# Substitutions in an antibody Fv against the ModC Mop domain

The target was the Mop domain of the molybdenum import ATP-binding protein ModC from Mesorhizobium japonicum.

Target sequence: GLSALNILPGTIVAISPGEGPAVEVGIDCNGATVLARITEQSRQALELRLGGNVFAVVKTVSFDRAN

Starting Fv, numbered sequentially along each chain: VH: QVQLQQSGPRLVRPSQTLSLTCAISGDSITKSNEAWSWIRQSPSRGLEWLGRTLFEVKWRNDYAVSVKSRITVNPDTSRNQFTLQLNSVTPEDTALYYCARELYKGNSGFFDYWGQGTLVTVSS VL: QSALTQPASVSGSPGQSITISCTGTSSDIGGRNGVSWYQQHPDKAPKVLLYDNSKRPSGVSSRFSGSKSGNTASLTISGLQAEDQADYHCSSLDSNYNQVFGGGTKLTVL

Modelled complex:
């Protein structure tokens, strides 16, 4: 089962360089923005790009939206 | 306000290269998360997307399959403009050419600002 | 042939509502890619009316609305006015990040 994970469909709407090899990827999930920080190497290997349709995996024990 | 101003020759001979320039004001070609596209329109084919250039972490170009062997889209960051080169043109490349800004919001890409259009005739 | 299918023409009288369809495949409209709609008056560049199926950019009248179901998107123009007489185009990204357009629909207002 996947009870500890939430799988959200989303679309990449932002890509920004971070520090060093890091890249910040903004994902629109039904109007909510999910930010992911990955390496540029990983971004290229996963073929993540603007307009790309993805699934964001969010753990169920996270309360980031509690604010 | 963003404006796109096109320039380039309107008559091109068969087998030559069609070259057009799109100058951008009110925005920067290096701004992240915006792409810059060329689109053409003809009575027989309607609107046809040709290709784009965009800056994510580095420059990326995407080209329509129908023209990818002949097309180049180049950014010129020093002049805040981008160009279209289409090699080996034939009369089928006769069309009204547009440049446009392409945005990505929600689950879509779309064109919110367009140049004025340049009618290019390919004829001997 | 256009990647997306639109009717060639549609007509309506002032004050009526009309709907223009745009049908694609699972690799564009039928997937998760949203549809955009453009209005084009004679001798003018297209102007975006809707993106992501139903979202209106600033300055676009609420008389323009849109929806998508399966492989088909729809643009509805309510309270039809003479200035709505124009060509209308739909577009979507496909699975290869190409923008694909419909063949266009000529709207006549009588």
């Amino acid at each position: 089962g996947l009870s500890a994970l939430n799988i959200l469909p989303g679309t990449i709407v932002a890509i920004s360089p971070g520090e060093g090899p890091a890249v910040e990827v903004g994902i629109d999930c039904n109007g909510a923005t999910v930010l992911a920080r990955i390496t540029e190497q990983s971004r290229q290997a996963l073929e993540l790009r603007l307009g790309g349709n993805v699934f964001a995996v969010v753990k169920t024990v996270s309360f980031d939206r509690a604010n | 306000q963003v404006q796109l101003q096109q320039s380039g020759p309107r008559l091109v001979r068969p087998s030559q290269t069609l070259s057009l320039t799109c100058a951008i004001s009110g925005d920067s070609i290096t701004k992240s998360n915006e792409a810059w596209s060329w689109i053409r329109q003809s009575p027989s084919r309607g609107l046809e997307w040709l290709g784009r250039t965009l800056f994510e972490v580095k420059w990326r170009n995407d080209y329509a399959v129908s023209v990818k062997s002949r097309i180049t889209v180049n950014p010129d960051t020093s002049r805040n403009q981008f160009t279209l080169q289409l090699n080996s043109v034939t009369p089928e490349d006769t069309a009204l050419y547009y440049c446009a800004r392409e945005l990505y919001k929600g689950n879509s890409g779309f064109f919110d600002y367009w140049g004025q259009g340049t009618l290019v005739t390919v004829s001997s | 042939q256009s990647a997306l299918t639109q009717p060639a023409s549609v007509s309506g009288s002032p004050g009526q509502s009309i709907t223009i369809s745009c049908t694609g495949t699972s690799s564009d409209i039928g997937g998760r890619n949203g549809v955009s709609w453009y209005q084009q008056h004679p001798d003018k560049a297209p102007k975006v009316l809707l993106y992501d199926n139903s979202k209106r950019p600033s300055g676009v009248s609420s008389r323009f609305s849109g929806s998508k179901s399966g492989n088909t998107a729809s643009l509805t123009i309510s309270g039809l006015q003479a200035e709505d007489q124009a060509d209308y185009h739909c577009s979507s990204l496909d699975s290869n990040y190409n923008q694909v357009f419909g063949g266009g629909t000529k709207l006549t207002v009588l």

All structures and binding outcomes were computed predictions, not measurements.

## Step 1: VH Arg60→Tyr

VH Arg60→Tyr was predicted to bind more weakly than the incumbent, the starting Fv. The arginine had packed against target Arg49, despite the like charges of that residue and target Arg43. Tyrosine removed the repulsion but could not be placed reliably, so arginine stayed.

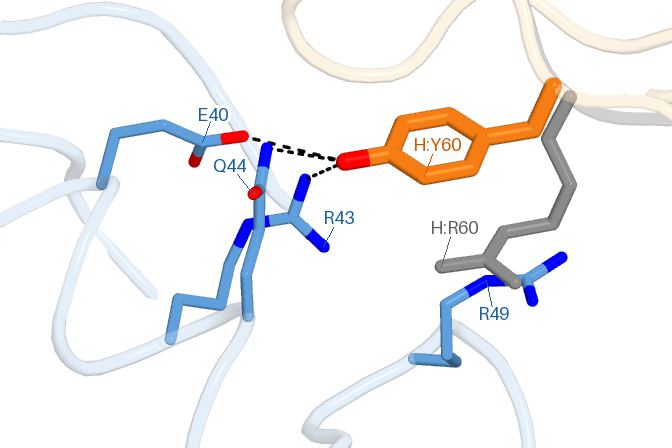
VH Arg60→Tyr, with the old side chain gray, the new one orange, and target Glu40, Arg43, Gln44 and Arg49 blue. Dashes in these pictures mark polar contacts in a single prediction; the text follows the consensus of the predictions, so the two can differ.

## Step 2: VL Tyr97→Gln

The VL Tyr97→Gln variant showed essentially no change in predicted affinity. Glutamine covered target Arg49, Gly51 and Gly52 as tyrosine had, suggesting that this patch did not require a ring. Some VH packing on target Arg49 and Leu50 was lost, and tyrosine was retained.

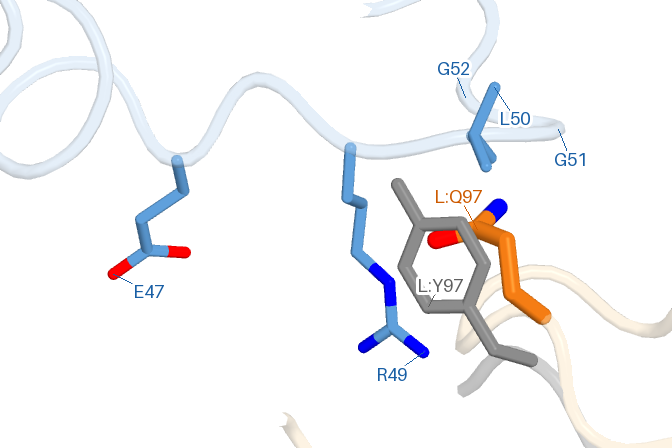
VL Tyr97→Gln with target Glu47, Arg49, Leu50, Gly51 and Gly52.

## Step 3: VL Asn33→Arg

The modelled interface with VL Asn33→Arg ranked above the incumbent's. Asparagine had hydrogen-bonded to target Asn53. Arginine kept that bond and added one to the backbone of target Gly51, probably because its longer side chain could reach the carbonyl. This variant became the incumbent.

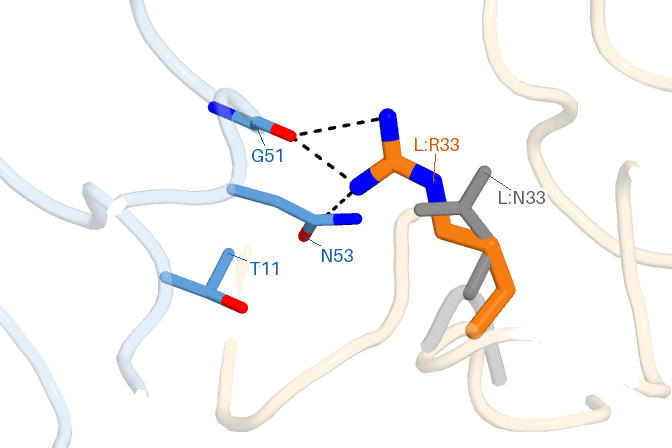
VL Asn33→Arg with target Thr11, Gly51 and Asn53.

## Step 4: VL Arg32→Met

Against the incumbent, VL Arg32→Met was predicted to be far weaker. Arginine had rested against target Pro9 and Asn53 and hydrogen-bonded to the target backbone at Gly10 and Val54. Methionine had no dependable placement, plausibly because its side chain cannot donate such bonds. It was dropped.

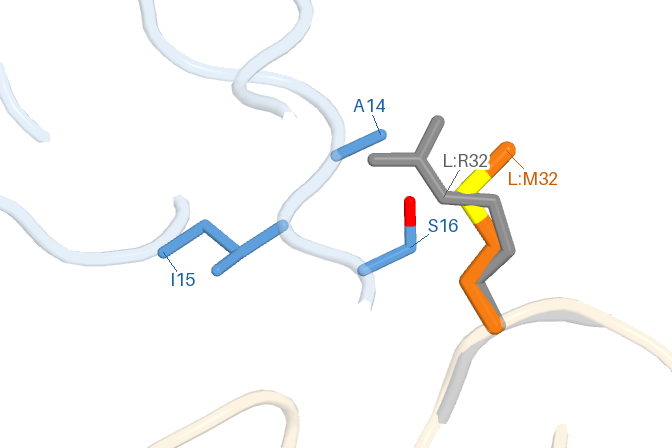
VL Arg32→Met with target Ala14, Ile15 and Ser16, the old binder overlaid on the new pose.

## Step 5: VH Asn33→Phe

The VH Asn33→Phe variant showed a large loss in predicted affinity. Asparagine had contacted target Ala14 and Leu50 and hydrogen-bonded to the backbone of target Ile15. A bulky, nonpolar ring may not have fitted there, although its position was too uncertain to tell. Asparagine stayed.

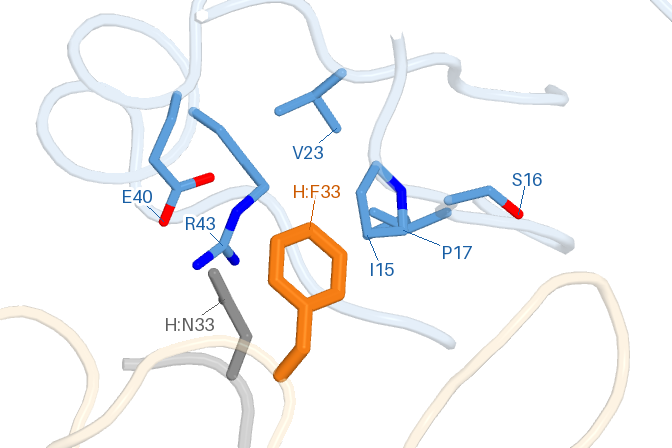
VH Asn33→Phe with target Ile15, Pro17, Val23 and Glu40, the old binder overlaid on the new pose.

## Step 6: VH Glu34→Val and VH Asn107→Arg

With VH Glu34→Val and VH Asn107→Arg, the computed interface was better than the incumbent's. The glutamate had made no steady contact, and valine only grazed target Leu50. The asparagine's hydrogen bond to target Thr11 gave way to a faint contact from arginine.

Elsewhere, VL Arg32 gained packing on target Gly10 and bonds to target Thr11 and the Pro9 backbone, while losing its bond to target Val54. VH Asn33 and VH Glu56 lost packing on target Leu50. The rearrangement around VL Arg32 may explain the gain, but neither substitution could be credited alone. Both were carried forward.

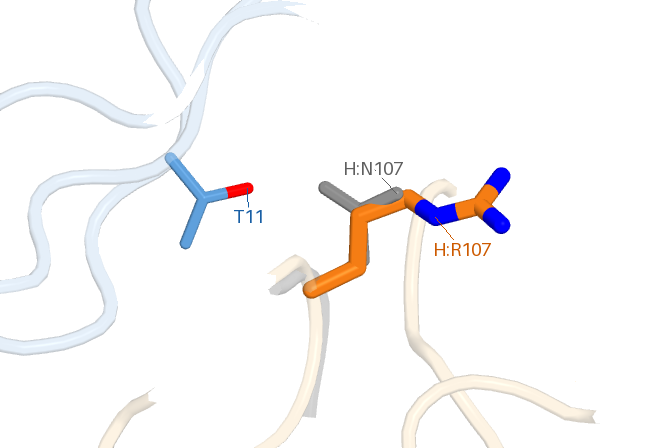
VH Asn107→Arg with target Thr11.

## Step 7: VH Lys58→Arg

VH Lys58→Arg and the incumbent were about equivalent in predicted binding. Both side chains were positive and only brushed target Gln44, so the exchange probably mattered little at this peripheral site. Lysine was kept.

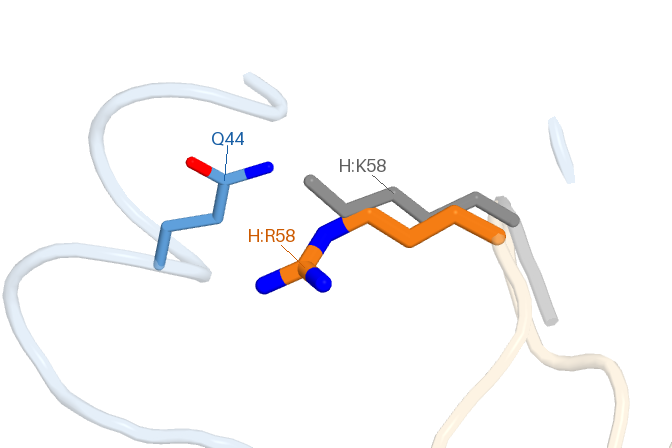
VH Lys58→Arg with target Gln44.

## Step 8: VH Tyr104→Phe

The VH Tyr104→Phe variant showed a slight loss in computed affinity. This CDR-H3 tyrosine had lain across target Val13, Leu50 and Gly51, whereas phenylalanine held only Leu50. The hydroxyl may have extended or oriented the ring's contact, and tyrosine remained.

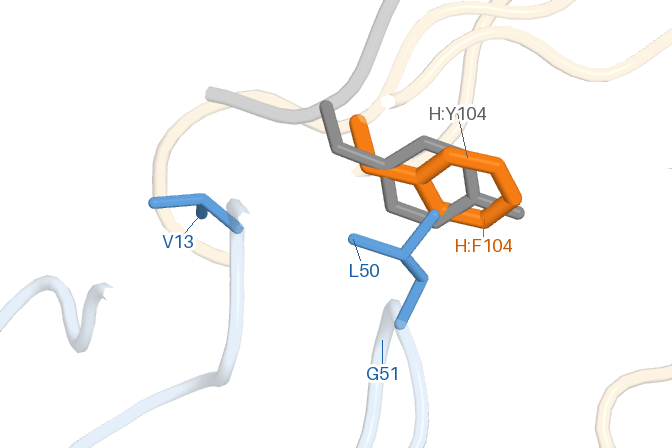
VH Tyr104→Phe with target Val13, Leu50 and Gly51.

## Step 9: VH Val57→Gly and VH Arg60→Gln

The predicted interface for VH Val57→Gly with VH Arg60→Gln was far worse than the incumbent's. Glycine lost valine's packing against target Val23 and Glu40. Glutamine gave up arginine's contact with target Arg49 and scarcely reached target Arg43. Lost packing and a looser CDR-H2 were plausible causes, though the two effects were not separated. Neither substitution was kept.

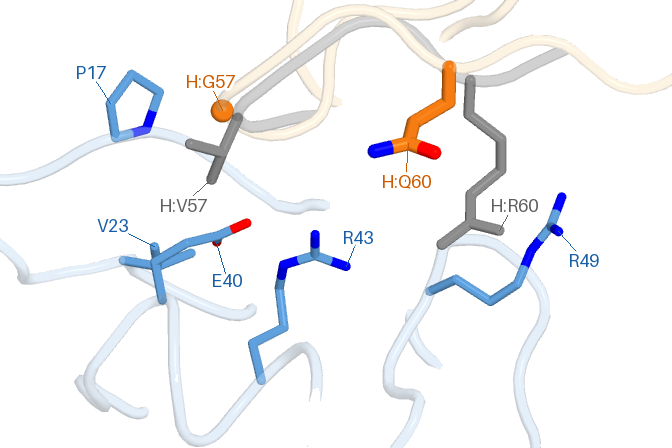
VH Val57→Gly and VH Arg60→Gln with target Pro17, Val23, Glu40, Arg43 and Arg49.

## Step 10: VH Val34→Ala

VH Val34→Ala was probably weaker than the incumbent in predicted binding. Both residues made only marginal contact with target Leu50, so the contacts did not explain the difference. Valine stayed.

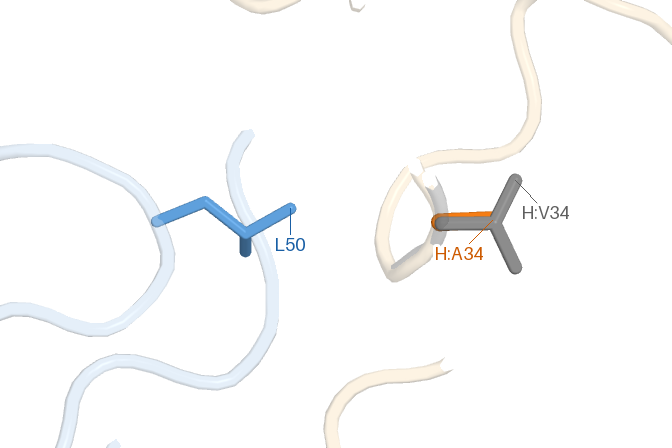
VH Val34→Ala with target Leu50.

## Step 11: VH Lys31→Ser

The VH Lys31→Ser variant gave a slight gain in predicted affinity. Neither residue touched the target steadily, leaving no direct explanation. Serine entered the incumbent.

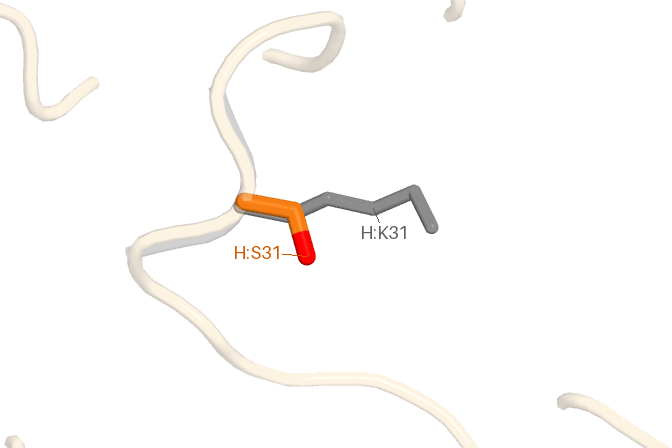
VH Lys31→Ser, with no target residue close enough to draw.

## Step 12: VH Glu56→Asp and VL Arg32→Trp

The modelled interface with VH Glu56→Asp and VL Arg32→Trp ranked far below the incumbent's. Glutamate had formed a salt bridge with target Arg43, bonded to the target Leu50 backbone and packed against target Ile15 and Arg49. Arginine had hydrogen-bonded to target Pro9, Gly10, Thr11 and Asn53.

Neither replacement could be located with confidence. Aspartate may have been too short, and tryptophan's single side-chain donor was unlikely to replace arginine's network. The pair was discarded.

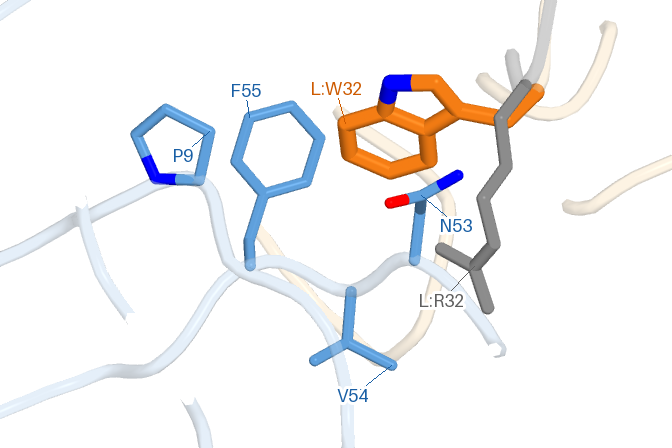
VL Arg32→Trp with target Pro9, Asn53, Val54 and Phe55, the old binder overlaid on the new pose.

## Step 13: VH Phe55→Met and VH Arg60→Glu

Together, VH Phe55→Met and VH Arg60→Glu were predicted to bind about as well as the incumbent. Methionine lost the ring's packing on target Pro17 and only skimmed target Ile15. Glutamate removed the like-charge pairing with target Arg43 and Arg49 but formed no lasting contact. Better electrostatics may have offset lost packing. The incumbent stood.

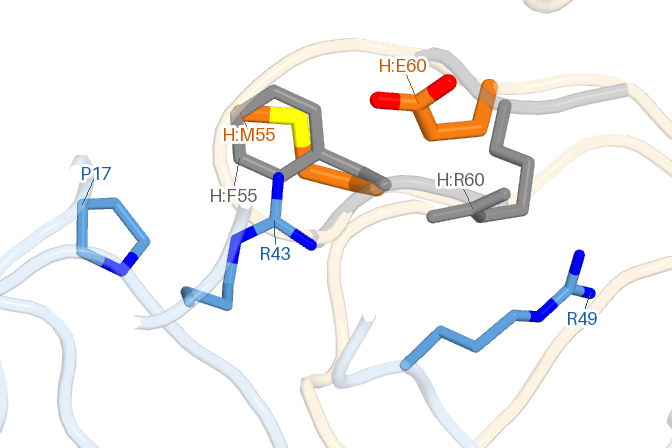
VH Phe55→Met and VH Arg60→Glu with target Pro17, Arg43 and Arg49.

## Step 14: VH Asn33→Leu and VL Arg32→Thr

The variant carrying VH Asn33→Leu and VL Arg32→Thr showed a large loss in modelled affinity. By then the asparagine only lightly touched target Val13, Ala14 and Leu50, while the arginine held target Pro9 to Thr11 and Asn53. Neither new residue had a reliable position, and threonine was probably too short to span the arginine's site. Either substitution could have been responsible, and both were dropped.

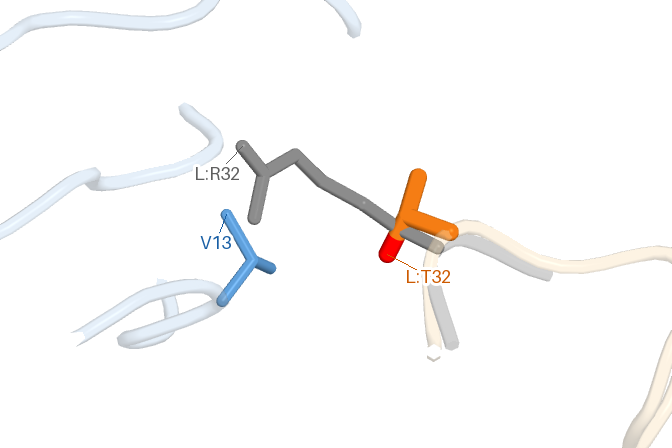
VL Arg32→Thr with target Val13, the old binder overlaid on the new pose.

## Step 15: VH Ser32→Ala and VL Asn53→Asp

The computed interface for VH Ser32→Ala with VL Asn53→Asp roughly equalled the incumbent's. Alanine preserved serine's hydrogen bond with target Ile15, which joined the two backbones and needed no hydroxyl. Neither residue at VL position 53 engaged the target consistently. The pair was not adopted.

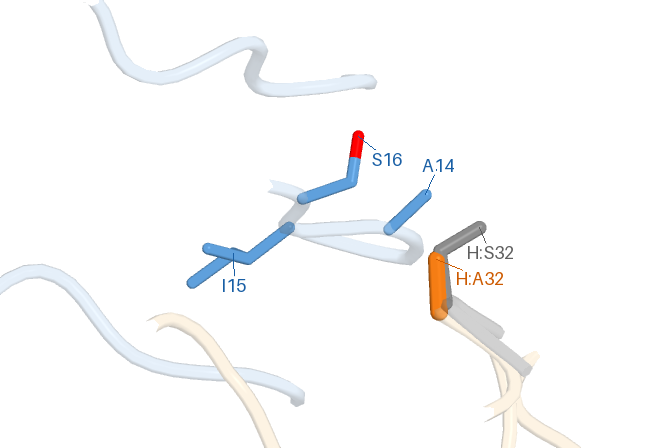
VH Ser32→Ala with target Ala14, Ile15 and Ser16.

## Step 16: VH Ser32→Val and VH Arg60→Tyr

VH Ser32→Val with VH Arg60→Tyr was predicted to be weaker than the incumbent. Valine packed against target Ser16 but lost the backbone bond to target Ile15, perhaps because its branching shifted the loop. Tyrosine traded packing on target Arg49 for hydrogen bonds to target Glu40, Arg43 and Gln44. Since tyrosine had also fared worse alone in step 1, the loss could not be assigned simply to valine. Neither was kept.

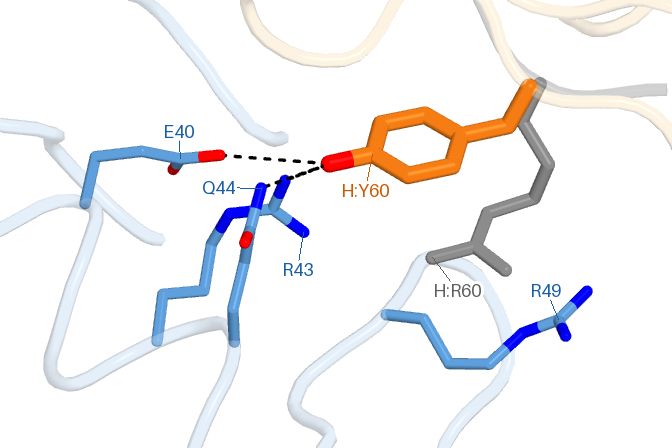
VH Arg60→Tyr with target Glu40, Arg43, Gln44 and Arg49.

## The resulting Fv

The best design carried VH Lys31→Ser, VH Glu34→Val, VH Asn107→Arg and VL Asn33→Arg. Its interface was confidently modelled, and its predicted binding was far better than that of the starting Fv.

Final sequence: VH: QVQLQQSGPRLVRPSQTLSLTCAISGDSITSSNVAWSWIRQSPSRGLEWLGRTLFEVKWRNDYAVSVKSRITVNPDTSRNQFTLQLNSVTPEDTALYYCARELYKGRSGFFDYWGQGTLVTVSS VL: QSALTQPASVSGSPGQSITISCTGTSSDIGGRRGVSWYQQHPDKAPKVLLYDNSKRPSGVSSRFSGSKSGNTASLTISGLQAEDQADYHCSSLDSNYNQVFGGGTKLTVL

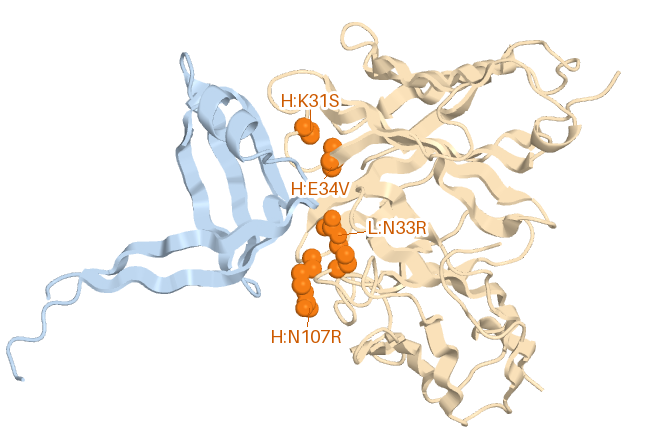
The final complex, with the target pale blue, the binder pale orange and side chains that differ from the start as orange spheres.

## What this target wants from a binder

The predictions favored two long hydrogen-bond donors in CDR-L1: VL Arg32 for target Pro9 to Thr11 and Asn53, and VL Arg33 for the target Gly51 backbone. Nearby, VL position 97 accepted tyrosine or glutamine.

In CDR-H2, the favored arrangement paired acidic VH Glu56 with target Arg43, while framework VH Asp62 met target Arg49. Nonpolar VH Leu54, Phe55 and Val57 covered target Leu50, Pro17 and Val23, respectively, though none of these roles was tested alone. Tyrosine was slightly preferred to phenylalanine at VH position 104, and valine probably to alanine at VH position 34. Small residues at VH position 32 preserved the backbone bond to target Ile15.

The predictions argued against replacing VL Arg32, or placing phenylalanine at VH position 33 or tyrosine at VH position 60. Shortening VH Glu56 or VH Val57 also looked risky, on the evidence of paired substitutions only. Although VH Arg60 sat near two target arginines, no variant that removed its positive charge improved predicted binding.